Client: The target is the PqqA binding protein from Pseudomonadaceae, possibly a single domain of it: MSGLTGTPDMTTLTSHHVPMIRRGFRLQFEPAQGCHVLLYPEGMIKLNDSAGEILQQVDGKRSVAEIIDNLHQRFPDVPGIDEDILAFIEVAHAQFWIELR

The starting nanobody is: QVQLQESGGGLVQAGGSLRLSCAASGFSFGFNSMGWYRQAPGKEREFVAWIYFRGGTNYADSVKGRFTISRDNAKNTVYLQMNSLKPEDTAVYYCARTKPYVIDGDYYWGQGTQVTVSS

What is the site like?

Consultant: It combines hydrophobic residues, including Ile54, Phe75, Ile81 and Phe88, with acidic Asp49, Glu53 and Asp84, and accessible backbone from Lys46 to Asn48. Every structure and outcome here is computed, not measured. Numbering runs sequentially along each chain, with no antibody scheme.

Client: Call the best design so far the template. What does the first step, Ser33Gly in CDR1, do?

Consultant: Predicted affinity is lower. Ser33 hydrogen-bonds to target Asp49, and glycine has no side chain to offer. The variant cannot be placed reliably, so its contacts are unknown.

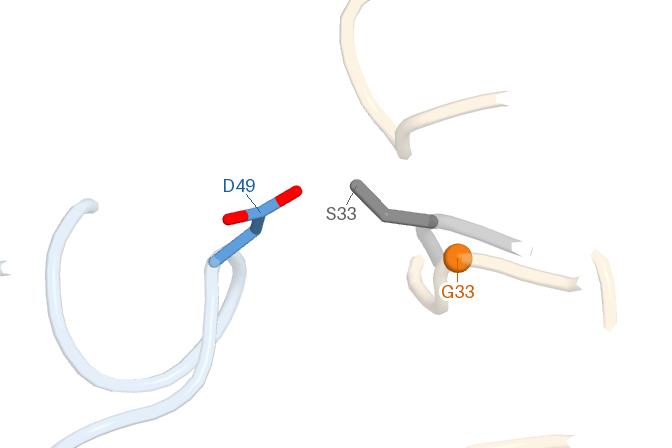
Ser33Gly beside target Asp49, with the old side chain gray, the new residue orange and target residues blue. Only one of the repeated predictions is pictured each time, with dashes for its possible hydrogen bonds; the discussion ignores those that don't recur across predictions.

Client: And Phe31His, also in CDR1?

Consultant: It is predicted to weaken binding. Phe31 nestles against target Ser50, Glu53, Ile54, Phe75, Val78 and Ile81. Histidine is probably too polar for this largely greasy patch, though its pose is uncertain.

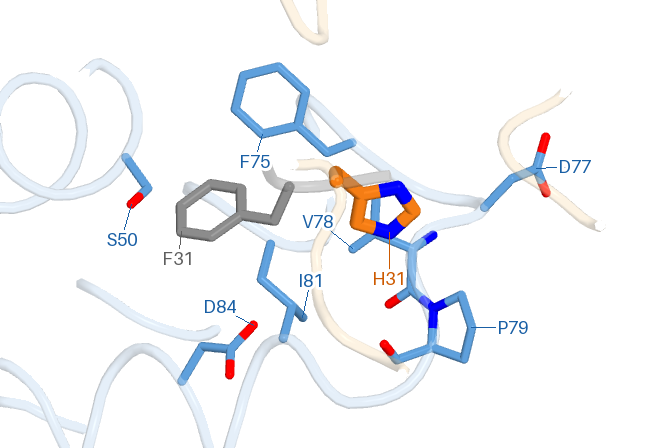
Phe31His overlaid on the earlier pose, near target Ser50, Phe75, Val78 and Ile81.

Client: What about Phe31Leu/Tyr101Phe/Ile103Leu?

Consultant: That is inferior by the score. In the template's CDR3, Tyr101 touches target Phe88 and Val91, while Ile103 touches target Cys35, Leu47 and Asn48. The variant has no trustworthy pose, and no single mutation can be blamed.

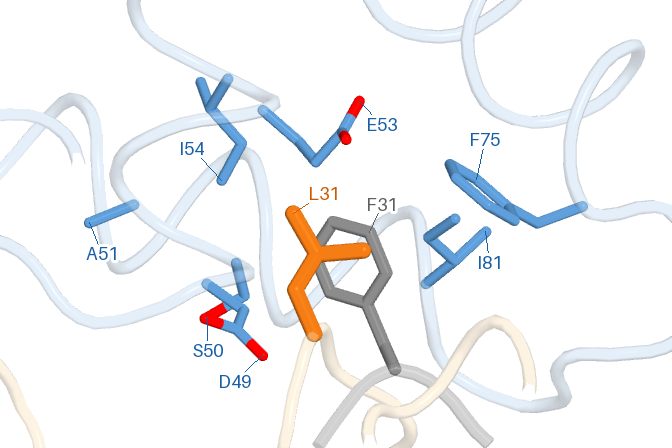
Phe31Leu overlaid on the earlier pose, near target Ser50, Ile54, Phe75 and Ile81.

Client: Ile103Asp on its own?

Consultant: Predicted affinity is much higher, and this becomes the template. Asp103 keeps the backbone hydrogen bond to target Lys46 and the contact with Asn48, but leaves Cys35 and Leu47 to lie against Lys46. Binder Thr98 also settles against target Asn48. A polar side chain plausibly suits these polar neighbours better than isoleucine does.

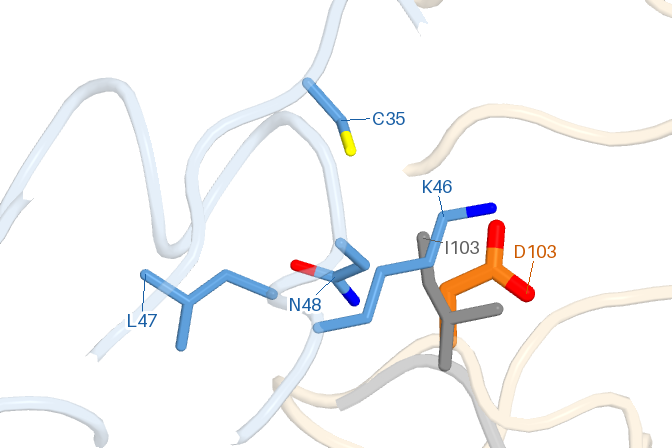
Ile103Asp with target Cys35, Lys46, Leu47 and Asn48.

Client: How does Phe53Tyr/Tyr101Gln/Asp103Ser fare?

Consultant: It is far inferior by the score. In CDR2, Tyr53 hydrogen-bonds to target Glu53 but loses Ser50, while Ser103 adds bonds to the backbone of target Leu47 and Asn48. Gln101 still holds target Asn48 but gives up the tyrosine's packing against Ala51, Phe88 and Val91. That loss is a likely cost, although the step does not isolate it.

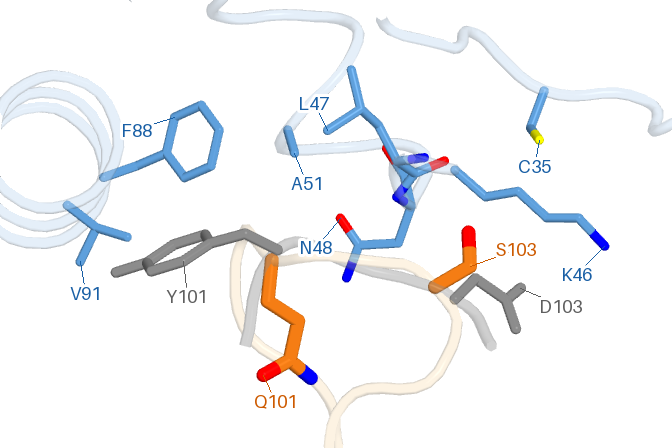
Tyr101Gln and Asp103Ser with target Lys46, Asn48, Ala51, Phe88 and Val91.

Client: And Ser33Lys?

Consultant: Predicted affinity drops. The serine's side-chain bond to target Asp49 gives way to a backbone bond. Binder Asn32 gains hydrogen bonds, but Phe53 loses target Ser50 and Val102 loses target Ile45. Lysine forms no salt bridge, and with glycine also inferior, serine may simply be the closer fit.

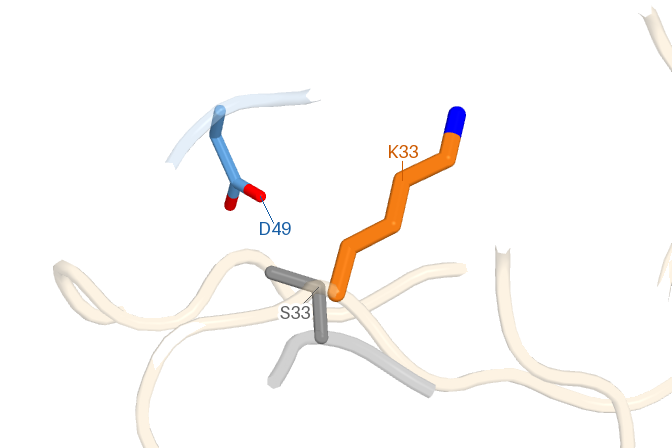
Ser33Lys next to target Asp49.

Client: What does Phe31Met do?

Consultant: It is predicted to weaken binding greatly. Methionine still touches target Ser50, Ile54, Ile81 and Asp84, and even adds backbone hydrogen bonds, but it loses Val78. Binder Ser28, Thr98 and Val102 also shed contacts. The patch seems to prefer a rigid, nonpolar ring to a flexible chain.

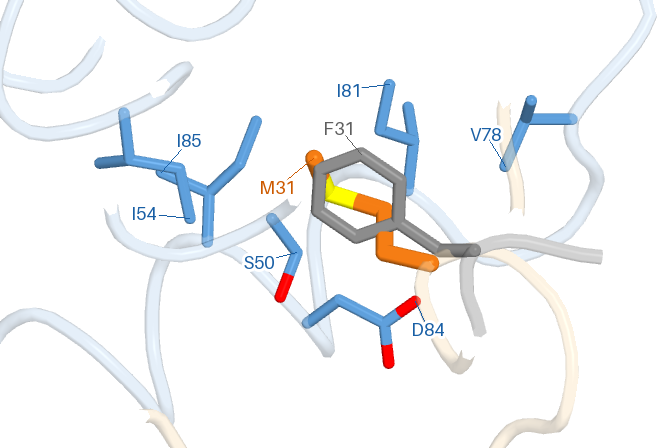
Phe31Met among target Ser50, Ile54, Val78, Ile81 and Asp84.

Client: And Phe53Leu?

Consultant: This is superior by the score and becomes the template. Leucine keeps the ring's contacts with target Asp49, Ser50 and Phe75, drops Glu53, and adds a backbone bond to Asp49. Nearby, binder Phe31 trades target Val78 and Asp84 for Glu53, and binder Ser33 loses its hydrogen bond. The smaller side chain may let CDR2 sit more comfortably.

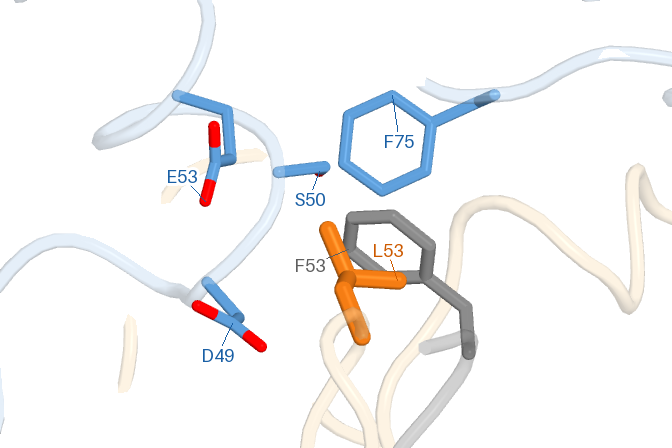
Phe53Leu with target Asp49, Ser50, Glu53 and Phe75.

Client: What comes of Phe29Val/Thr98Asp/Asp103Ser?

Consultant: Predicted affinity is higher, so all three mutations carry forward. Position 29 has no lasting target contact before or after. Asp98 touches target Asn48 without the threonine's hydrogen bond, and Ser103 loses the aspartate's contacts, which in the template include a salt bridge to target Lys46. Meanwhile binder Ser28, Phe31 and Asn32 gain contacts with target Asp84. That CDR1 shift may outweigh the losses, but no one mutation can take the credit.

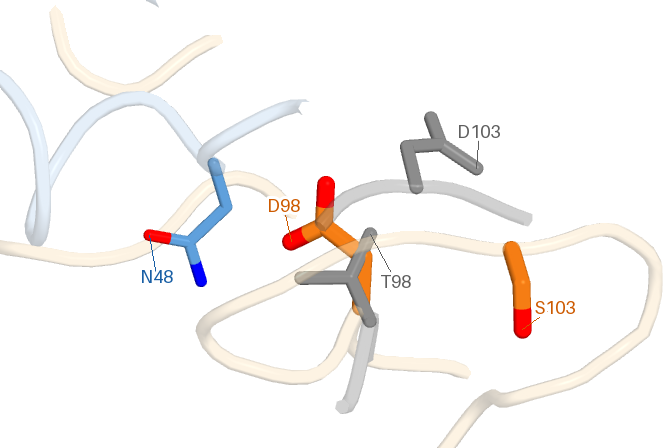
Asp103Ser and Thr98Asp near target Asn48, with the old binder overlaid on the new pose.

Client: Pro100Thr, in CDR3?

Consultant: It is predicted to strengthen binding, and it joins the template. Threonine loses the proline's contact with target Phe88 but still has a backbone bond to Asn48. Binder Tyr101 gains hydrogen bonds to the backbone of target Asn48 and Phe88 and packing against Ala51, while binder Lys99 and Val102 lose backbone bonds. Removing proline's constraint may let the loop reseat its tyrosine.

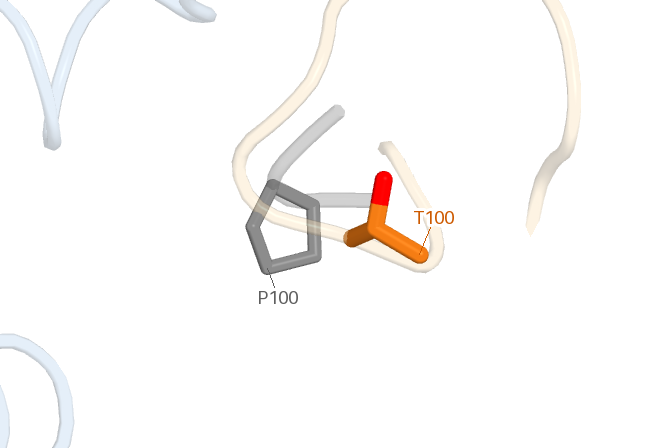
Pro100Thr, with the old binder overlaid on the new pose and no target residue near enough to draw.

Client: What if the next step is Leu53Phe?

Consultant: Predicted affinity is much lower. Both side chains touch target Asp49, Ser50, Glu53 and Phe75, but in CDR3, Thr100 loses its bond to target Asn48 and Tyr101 its bond to target Phe88. The bulkier ring may shift how the whole binder sits, consistent with the earlier preference for leucine.

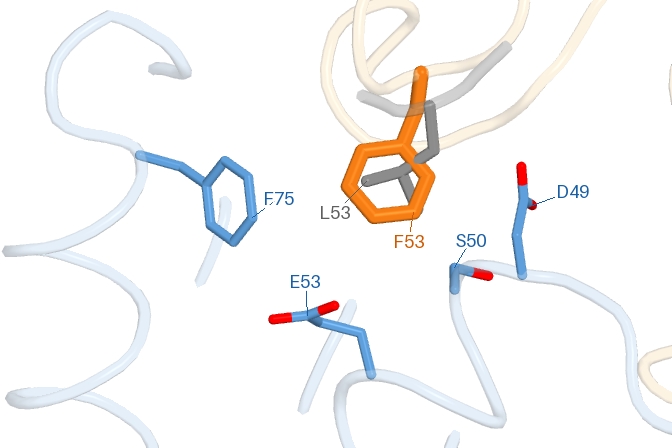
Leu53Phe with target Asp49, Ser50, Glu53 and Phe75.

Client: And Ser28Arg, in CDR1?

Consultant: It is inferior by the score. Arginine spreads along the target from Val78 to Ile81 and keeps the backbone bond to Asp84, but the serine's side-chain bond to Asp84 disappears, with no salt bridge replacing it. The wider contact apparently does not repay that loss.

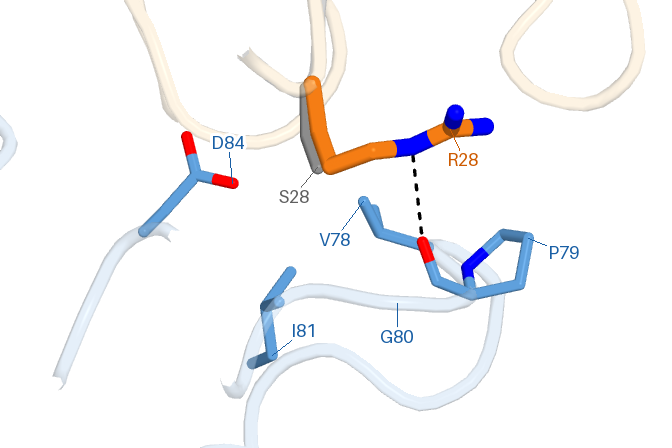
Ser28Arg with target Val78, Pro79, Gly80, Ile81 and Asp84.

Client: How about Asp98Ser?

Consultant: That is predicted to weaken binding. Either residue only grazes target Asn48, and binder Leu53 gains a backbone bond to target Asp49, so the contacts do not explain the result.

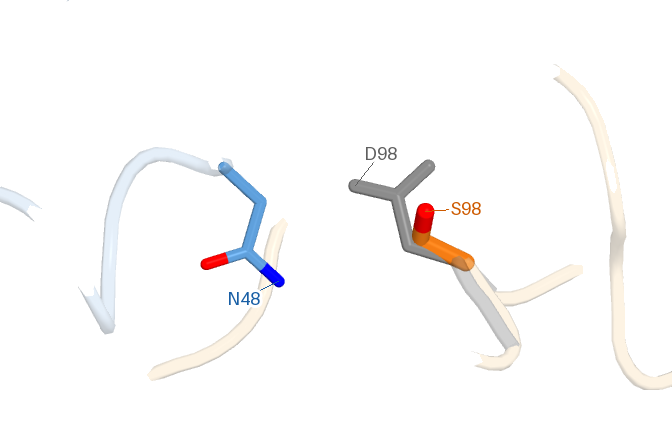
Asp98Ser near target Asn48.

Client: Tyr52Leu, in CDR2?

Consultant: Predicted affinity is lower. Both residues have only marginal contact with target Asp49. Binder Ser28 and Leu53 gain hydrogen bonds while Tyr101 loses its bond to target Phe88, so the effect may be indirect, perhaps through loop support.

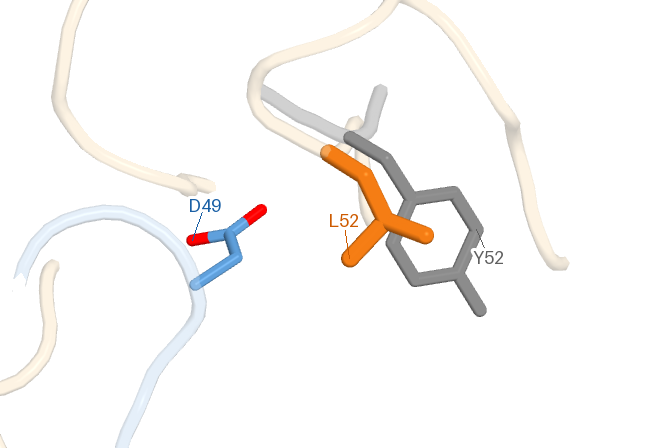
Tyr52Leu near target Asp49.

Client: And Asn32Arg, in CDR1?

Consultant: By the score, it is far inferior. Asn32 hydrogen-bonds to target Asp84, whereas arginine merely brushes target Asn48 and Ser50. It is probably too long to meet that acid from here, despite its complementary charge.

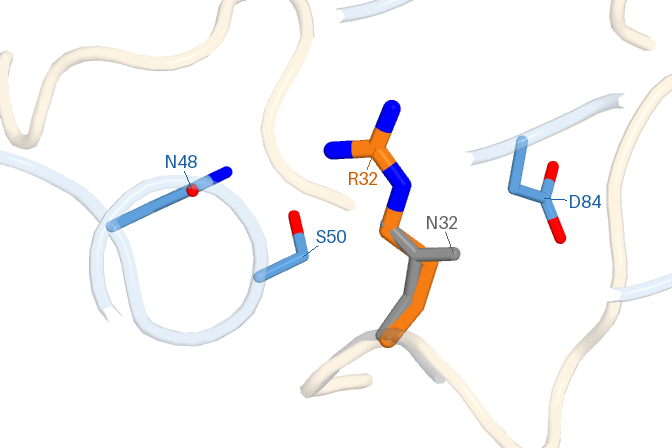
Asn32Arg with target Asn48, Ser50 and Asp84.

Client: What does Thr100Asn do?

Consultant: Predicted affinity is about the same, and the template keeps threonine. Asparagine loses the backbone bond to target Asn48 and only skims Trp97, while binder Tyr101 loses its contact with target Ala51 and its bond to Phe88. The contacts leave it unclear why this costs so little.

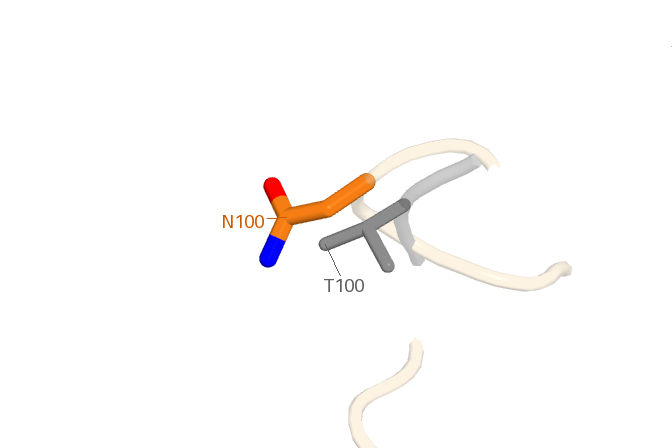
Thr100Asn, with no target residue near enough to draw.

Client: Which design is best overall?

Consultant: The one carrying Phe29Val/Phe53Leu/Thr98Asp/Pro100Thr/Ile103Ser. Its predicted affinity is much higher than the starting design's, and its interface is modelled with confidence. Its sequence is: QVQLQESGGGLVQAGGSLRLSCAASGFSVGFNSMGWYRQAPGKEREFVAWIYLRGGTNYADSVKGRFTISRDNAKNTVYLQMNSLKPEDTAVYYCARDKTYVSDGDYYWGQGTQVTVSS

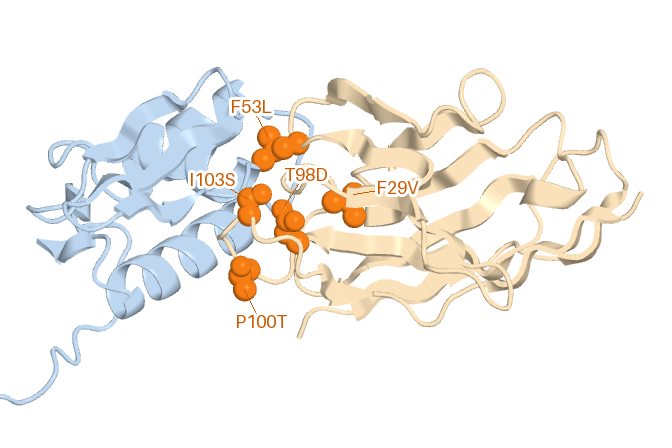
The final complex, with the target pale blue, the binder pale orange and side chains that differ from the start as orange spheres.

Client: So what does this target want from a binder?

Consultant: The predictions favor hydrophobic anchors edged by short polar side chains. On the binder, that means phenylalanine at 31 against target Ile54, Phe75 and Ile81, leucine at 53 beside it, and probably tyrosine at 101 against target Phe88, Val91 and Trp97. Binder Ser28 and Asn32 hydrogen-bond to target Asp84, Ser33 to target Asp49, and Arg54 pairs with target Glu53.

The CDR3 backbone holds target Lys46 and Asn48. In that loop the predictions favor threonine or asparagine over proline at 100, aspartate over serine at 98, and a small polar residue over isoleucine at 103. They argue against histidine or methionine at 31, glycine at 33, leucine at 52 and phenylalanine at 53, and against long basic side chains at 28, 32 or 33, however acidic the facing surface looks.